# Redesigning a minibinder for the GST C-terminal domain of methionine–tRNA ligase

The target was the GST C-terminal domain of cytoplasmic methionine–tRNA ligase from Bos taurus.

Target sequence: GWEQDDLTNQWLEWEATELQPALSAALYYLVVQGKKGEDVLGPVRRALTHIDHSLSRRSCPFLAGETESLADIVLWGALYPLLQDPSYLPEELGALHSWFQTLSSQEPCQRAAETVLKQQGVLAL

Starting binder: MSEEIVIWALAFYYVFQGSGKFKDLTLEEFQEIYREAVKKRRETGLSPEELGKFIEELLKELKK

In silico complex, binder last:
Amino acid sequence: GWEQDDLTNQWLEWEATELQPALSAALYYLVVQGKKGEDVLGPVRRALTHIDHSLSRRSCPFLAGETESLADIVLWGALYPLLQDPSYLPEELGALHSWFQTLSSQEPCQRAAETVLKQQGVLAL
Amino acid sequence: MSEEIVIWALAFYYVFQGSGKFKDLTLEEFQEIYREAVKKRRETGLSPEELGKFIEELLKELKK
């Protein structure tokens, strides 16, 4: 409904202005520079905590309500490269964990991951 | 539709994972390329291969 559409847009704006800077910095240090440590992931953990608290407070299975919206897909896709390694997903963030597992188990998400993995050698720069 | 969006999100991981070409960039330079690539993907729906080519072009322009 209208409330879900508005919340979806708020999540997409938050992703662009808060999550993307945190994730791109994490990608830079972890993957491009090969560094590890708590200091490079602080902004990401704050973002993950924000998602978890929103899901917990609203008691909804999806970011914008009772049904899946574009917010779930965009945020899942942005987070998947990091969170596919479970060591980056804090155990205390239970709502986030449940949300991530729910989306990861969906057939379209599984097919997308398989498709990208099959193309891994073709995507080299 | 949902599958296509997920494919593009995952393409960033593989495009950046396999290349040493970004090692000489500062954080700010890398974040600029990342931001432009996300904007381009969202505006045009590039395939993973097309996104990789666009990112390569951004790298060449930055290195000039």

All structures and effects on binding described here were computed, not measured, and may be mistaken.

## Round 1: Leu27Thr

Leu27, in the binder's second helix, lay against the target's Ala25, Tyr28 and Tyr29, with a backbone hydrogen bond to Tyr28. Replacing it with threonine made the binder far less likely to bind, by the model, and the starting sequence remained the working design. No reliable pose emerged, so there were no new contacts to inspect. A polar hydroxyl was probably a poor match for this largely nonpolar patch.

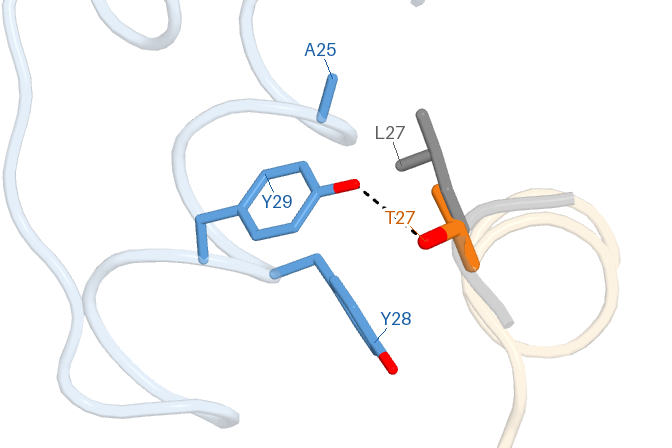
Leu27Thr beside target Ala25, Tyr28 and Tyr29, with the old side chain in gray, the new one in orange and target residues in blue. Here and below, any dashes link polar atoms that lie close in one sampled model; the text counts only contacts that most of the models share.

## Round 2: Leu10Phe

In the binder's first helix, Leu10 nestled among target Tyr80, Pro81, Ala113 and Val116. With phenylalanine there, the model found binding about equally likely, and leucine stayed. The ring retained only the contact with Val116. It apparently fitted the hollow less closely, although it may have buried enough nonpolar surface to compensate.

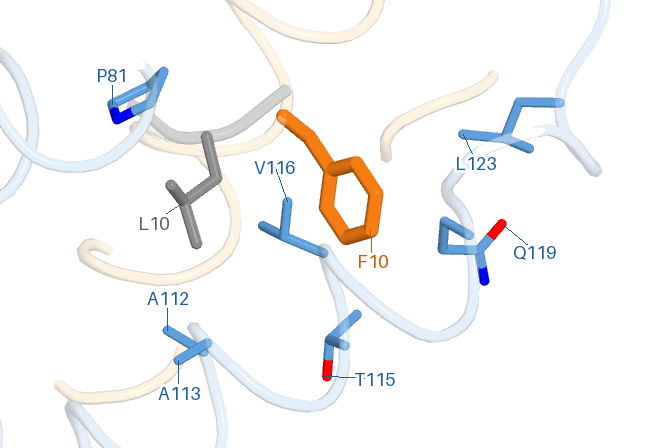
Leu10Phe with target residues including Pro81, Ala113 and Val116.

## Round 3: Phe22Gln

Phe22, in the loop after the binder's first helix, rested on target Val32 and Leu125. The glutamine variant was less likely to bind, by the model, and was set aside. Its placement on the target was uncertain. A flexible, polar amide would be expected to cover these aliphatic side chains less well than a phenyl ring.

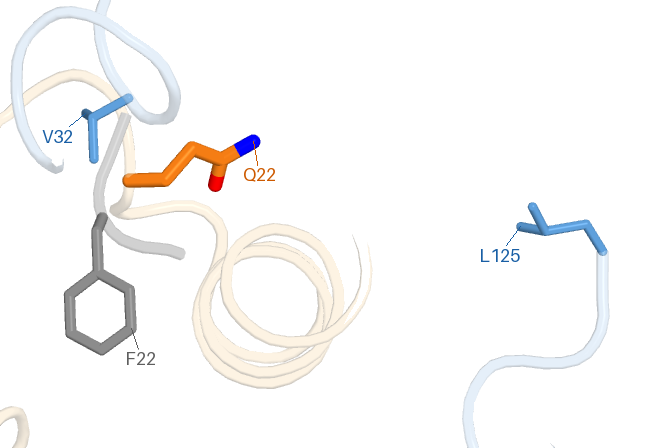
Phe22Gln next to target Val32 and Leu125.

## Round 4: Leu27Tyr and Tyr34Leu

Both replacements fell in the binder's second helix, where Leu27 met target Ala25, Tyr28 and Tyr29, and Tyr34 met target Gln20, Ser24 and Leu27. The model judged the double variant far less likely to bind, and neither change was kept. It could not place this binder with confidence. Added bulk and polarity at position 27, the missing ring at position 34, or both could have been responsible.

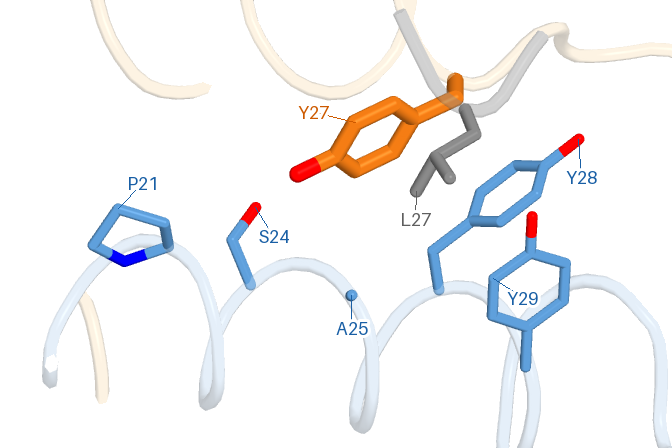
Leu27Tyr with target Pro21, Ser24, Ala25, Tyr28 and Tyr29.

## Round 5: Ala9Glu

Ala9, in the binder's first helix, sat against target Gly77. Glutamate made binding more likely, by the model, and Ala9Glu entered the working design.

The new side chain still touched Gly77 and formed no salt bridge. Elsewhere, binder Gln31 gained packing against target Ser24, while binder Lys23 and Leu27 lost backbone hydrogen bonds to the target and Leu27 lost contact with target Tyr29. These shifts did not explain the gain.

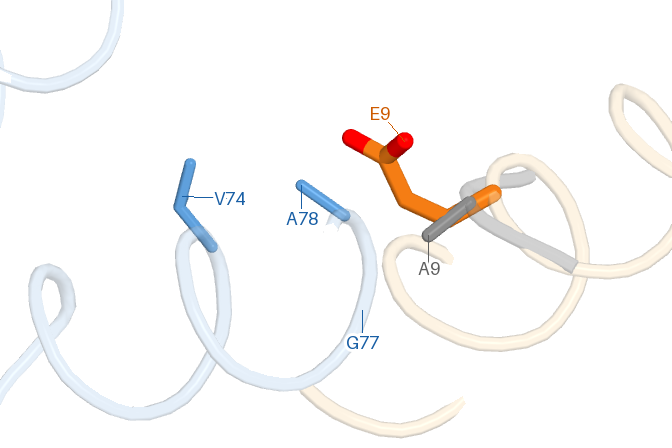
Ala9Glu alongside target Val74, Gly77 and Ala78.

## Round 6: Val38Leu and Gly52Ala

Val38, in the binder's second helix, only grazed target Gln20, and Gly52, in the third, had no consistent partner on the target. Together the replacements gave a binder that the model considered more likely to bind, and both were carried forward.

Leu38 now packed against Gln20, and Ala52 reached target Leu125. Binder Met1 and Leu10 also picked up target Ile73 and Trp76, respectively, although binder Glu9 came near the like charge of target Glu15. Leucine's longer reach may have closed a gap, and alanine may have steadied its helix, but neither was tested alone.

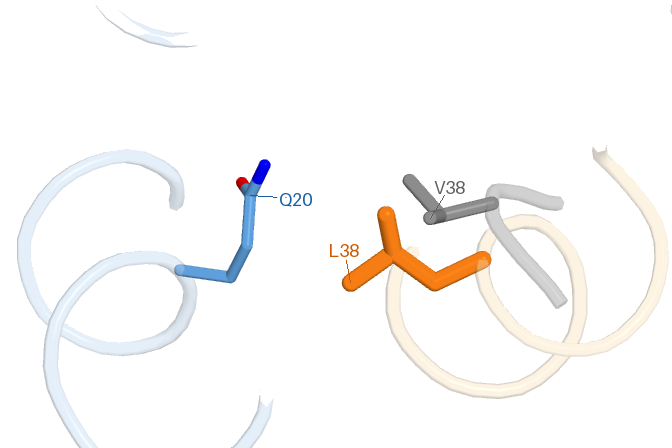
Val38Leu beside target Gln20.

## Round 7: Tyr14Ile

From the binder's first helix, Tyr14 hydrogen-bonded to target Gln84 and spread across Val116, Leu117, Gln120 and Leu123. Isoleucine left the predicted likelihood of binding about the same and was not adopted. It held on to Val116 and Gln120 alone, and binder Ser19 lost its hold on target Leu125. The remaining packing seemed sufficient in this version of the binder, though the contacts did not show why the losses cost so little.

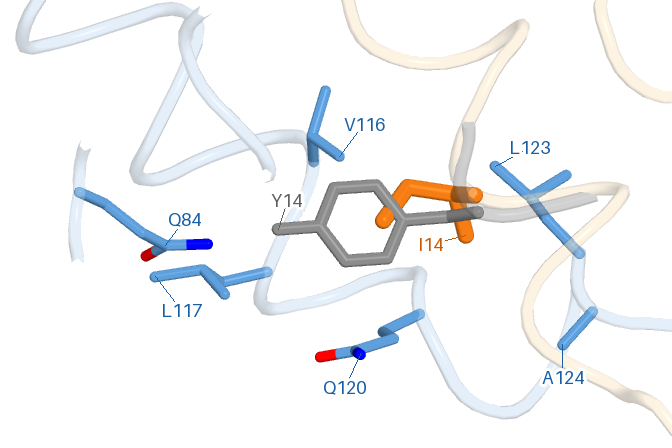
Tyr14Ile with target Gln84, Val116, Leu117, Gln120 and Leu123.

## Round 8: Leu10Val and Phe22Gln

Binder Leu10 was by now surrounded by target Trp76, Gly77, Tyr80, Pro81, Ala112, Ala113 and Val116, while binder Phe22 covered target Val32 and Leu125. By the model, the variant carrying both replacements was far less likely to bind, and it was dropped.

Val10 reached only Tyr80 and Val116, and Gln22 just brushed Val32. Phe22Gln had already been unfavorable alone in round 3. Valine may have added to the penalty by underfilling the hollow, but its share could not be separated.

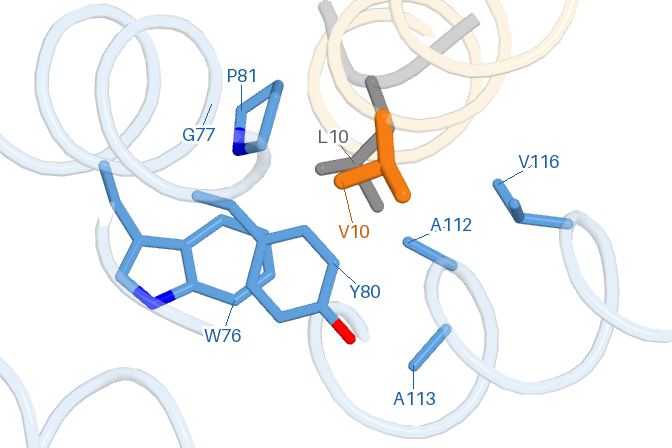
Leu10Val among target Trp76, Gly77, Tyr80, Pro81, Ala112, Ala113 and Val116.

## Round 9: Met1Phe

At the binder's N-terminus, Met1 touched target Glu68, Ser69 and Ile73. The phenylalanine variant was about as likely to bind, by the model, so methionine remained. The ring kept Glu68 and Ile73 and extended to Gln106, Pro108 and Cys109, while binder Glu9 moved away from target Gly77 and Glu15. Broader contact may have counted for little at a chain end that was probably mobile.

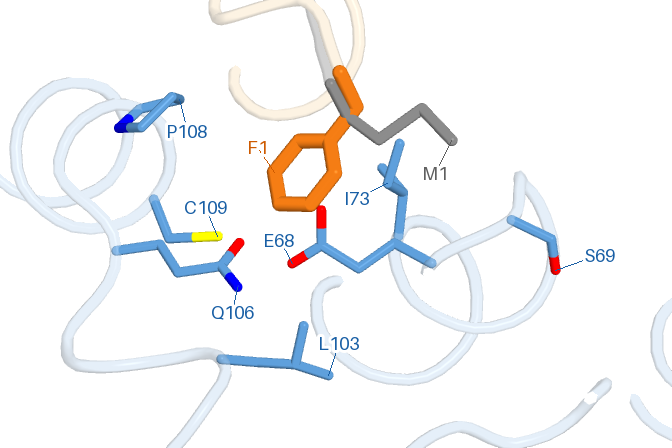
Met1Phe with target residues including Glu68, Ile73, Gln106, Pro108 and Cys109.

## Round 10: Glu3Val

Glu3, early in the binder's first helix, lay against target Arg111 and formed a salt bridge with it. Valine made the binder less likely to bind in the model's estimate, and glutamate was retained.

Val3 packed against target Pro108 and Ala112 instead. Contacts shifted further along the helix too, with binder Leu10 losing target Trp76 and Gly77. The new nonpolar packing apparently did not make up for the charge pair, and valine is also less suited to a helix than glutamate.

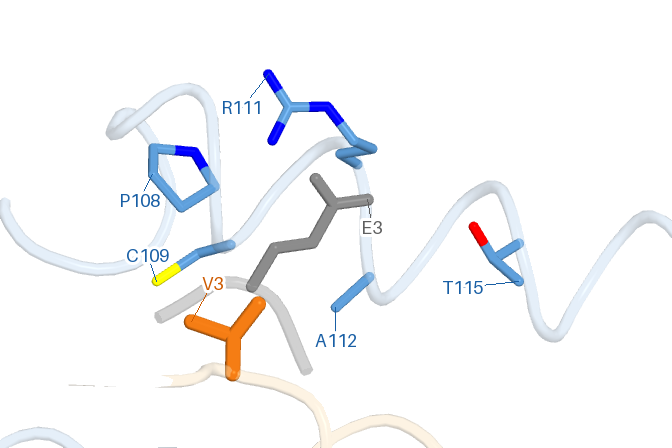
Glu3Val near target Pro108, Arg111 and Ala112.

## Round 11: Phe16Met

Phe16, in the binder's first helix, leaned on the target's Leu27. With methionine, binding was neither more nor less likely to any clear degree, by the model, and the working design stood. Met16 scarcely reached that leucine, and binder Val15 and Ser19 lost interactions with target Leu125. Those contacts therefore appeared to be peripheral.

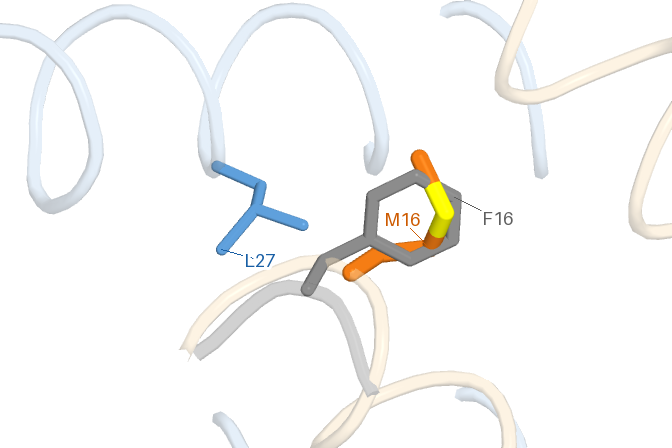
Phe16Met beside the target's Leu27.

## Round 12: Leu27Val

The binder's Leu27 was again in contact with target Ala25, Tyr28 and Tyr29, with its backbone bonded to Tyr28. The model rated the valine variant about equally likely to bind, and leucine was kept.

Val27 preserved the packing against the same residues, though not the hydrogen bond. Valine has nearly the shape of threonine, with a methyl in place of the hydroxyl. The contrast with round 1, albeit in a somewhat different binder, suggested that polarity had mattered more than the shorter side chain.

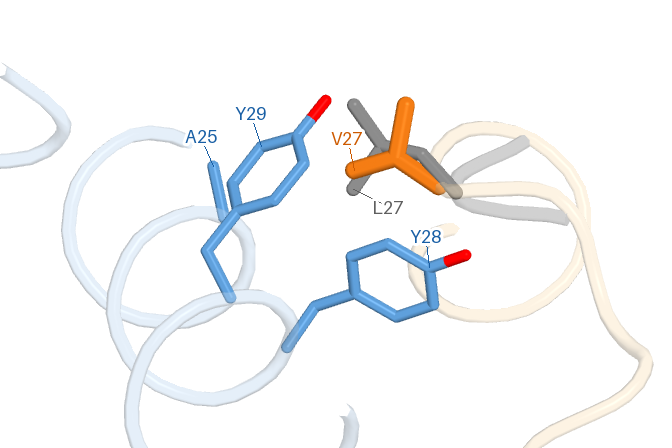
Leu27Val against target Ala25, Tyr28 and Tyr29.

## Round 13: Ile5Thr

Ile5, in the binder's first helix, was resting on target Leu70 at this stage. With threonine the binder was more likely to bind, by the model, and this became the working design.

Thr5 itself made only glancing contact with target Ile73. Binder Glu3, however, gained target Pro108, and binder Tyr13 traded target Leu27 for Gly77 and a hydrogen bond to Gln20. Binder Glu9 left both target Gly77 and the like-charged Glu15. The benefit was probably indirect, with a smaller side chain letting the helix settle differently.

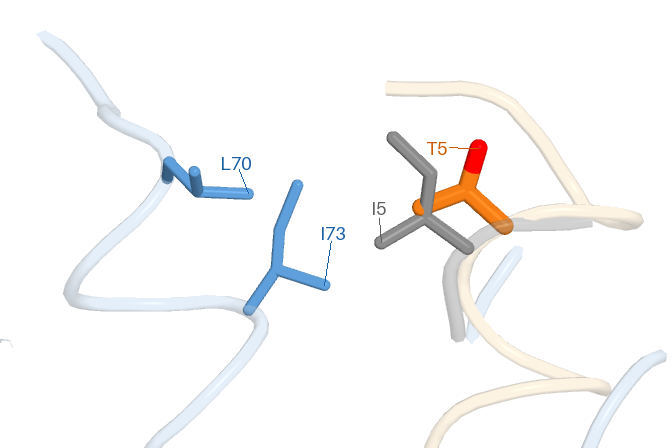
Ile5Thr with target Leu70 and Ile73.

## Round 14: Tyr14Ile

In the updated binder, Tyr14 touched target Pro81 as well as Val116, Leu117, Gln120 and Leu123, and still hydrogen-bonded to Gln84. This time isoleucine made binding less likely, by the model, so tyrosine stayed.

Ile14 lost Pro81, Leu117 and the hydrogen bond, and binder Glu3 slipped off target Pro108. The same replacement had been neutral in round 7, and Ile5Thr was the only intervening change. The resettled helix may have depended more on the tyrosine's reach.

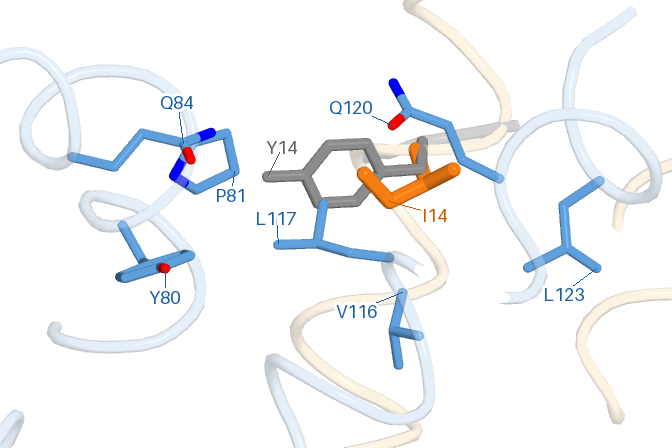
Tyr14Ile with target Pro81, Gln84, Val116, Leu117, Gln120 and Leu123.

## Round 15: Leu27Phe

Binder Leu27 still packed against target Ala25, Tyr28 and Tyr29 and made its backbone bond to Tyr28. The model found the phenylalanine variant less likely to bind, and it was not taken forward.

Phe27 kept Ala25, Tyr28 and the hydrogen bond but lost Tyr29. Nearby, binder Phe30 lost target Ser24, and binder Gln31 lost its hydrogen bond to the backbone of target Pro21. The bulky ring probably nudged the second helix out of place. Taken together, the variants here pointed to a site suited to modest aliphatic side chains.

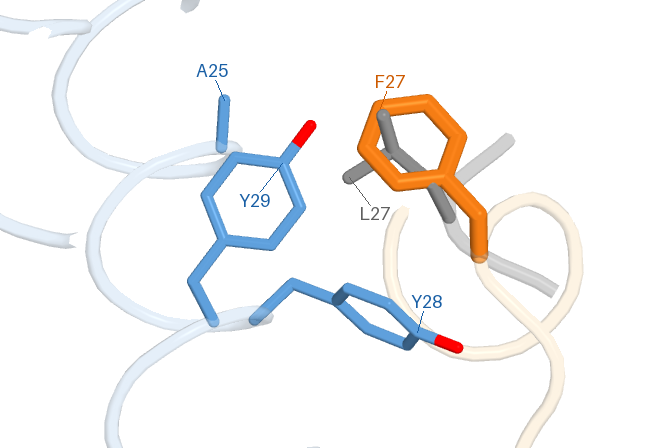
Leu27Phe against target Ala25, Tyr28 and Tyr29.

## Round 16: Gln17Leu

Gln17, late in the binder's first helix, only skimmed target Leu27, Val31, Gln120 and Ala124. Leucine made the binder more likely to bind, by the model, and joined the working design.

Leu17 packed against the target's Leu27 and Leu123, presumably suiting these nonpolar neighbors better than an amide had. Binder Val15 gained target Gln120. The improvement came even though binder Phe16 lost target Leu27, and binder Val15 and Lys21 lost interactions with target Leu125.

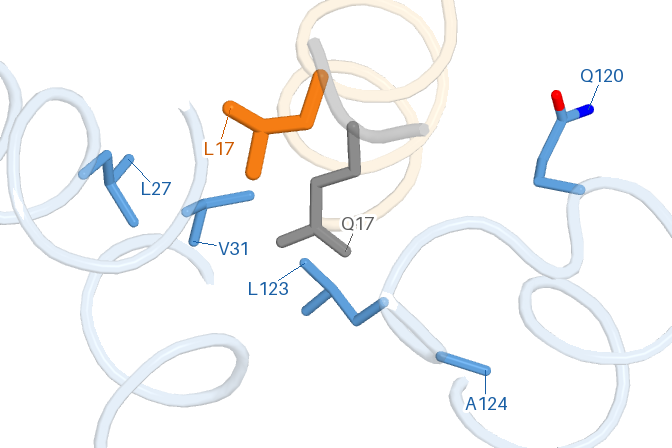
Gln17Leu among target Leu27, Val31, Gln120, Leu123 and Ala124.

## Round 17: Gly18Lys

Gly18, near the end of the binder's first helix, made no lasting contact with the target. With lysine there, the model judged binding far less likely, and glycine was retained.

Lys18 hardly touched target Gln120. Other contacts were reshuffled: binder Leu17 gained target Pro81, for example, while binder Glu3, Glu9 and Tyr14 lost target Pro108, Val74 and Leu117, respectively. These changes did not readily explain so large a penalty. A long, charged side chain may have been hard to accommodate where the helix gave way to the loop.

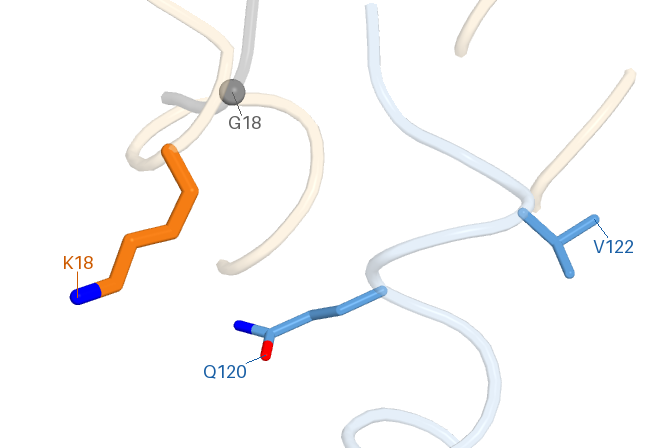
Gly18Lys near target Gln120 and Val122.

## Round 18: Ile7Lys

Ile7, in the binder's first helix, lay on target Ala112 and Thr115. The lysine variant was about as likely to bind, by the model, and isoleucine stayed. Lys7 kept those contacts and added target Val116. Its methylene chain probably supplied the packing while its charged tip remained in solvent.

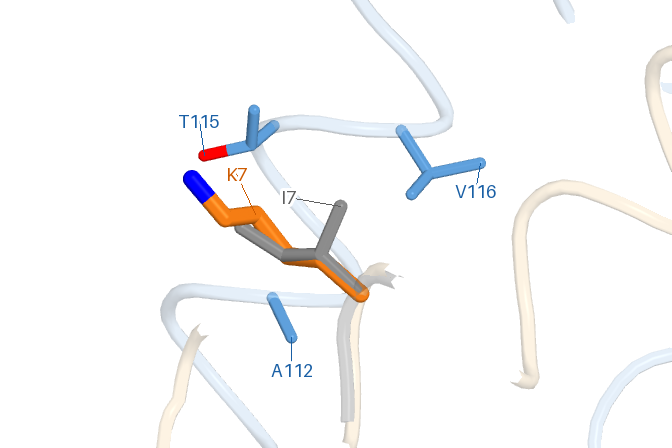
Ile7Lys beside target Ala112, Thr115 and Val116.

## The final design

The best design overall was the one reached in round 16, carrying Ile5Thr, Ala9Glu, Gln17Leu, Val38Leu and Gly52Ala. By the model, it was far more likely to bind than the starting sequence, and its interface was predicted with confidence.

Final binder: MSEETVIWELAFYYVFLGSGKFKDLTLEEFQEIYREALKKRRETGLSPEELAKFIEELLKELKK

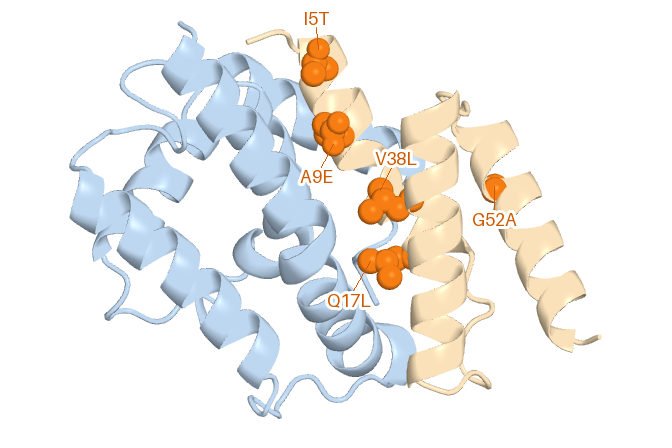
The whole final complex, with the target in pale blue, the binder in pale orange and side chains that differ from the start as orange spheres.

## What this target wanted from a binder

The predictions favored a largely nonpolar first helix laid across the target surface around Gly77, Tyr80, Pro81, Ala112 and Val116. Binder Val6, Leu10, Tyr13 and Tyr14 supplied much of that contact. Position 10 suited leucine and tolerated phenylalanine, while tyrosine at 14 offered both broad packing and a hydrogen bond to target Gln84. Leucine was preferred to glutamine at 17, and glutamate to valine at 3, opposite target Arg111. Threonine at 5 and glutamate at 9 also helped, for reasons less evident from their own contacts.

In the binder's loop and second helix, the model favored phenylalanine at 22 against target Val32, and leucine or valine at 27 against target Ala25, Tyr28 and Tyr29. Binder Phe30, Gln31, Tyr34 and Leu38 continued the interface toward target Ser24 and Gln20, and binder Arg42 paired with target Glu15, though none of these was tested individually. Leucine at 38 and alanine at 52 were supported only as a pair.

The predictions argued against glutamine at binder position 22, polar or aromatic side chains at 27, lysine in place of Gly18, and giving up the charge at 3 or, in the later design, the tyrosine at 14. Positions 1, 7 and 16 tolerated the replacements tried, but extra contacts at 1 and 7 brought no predicted gain.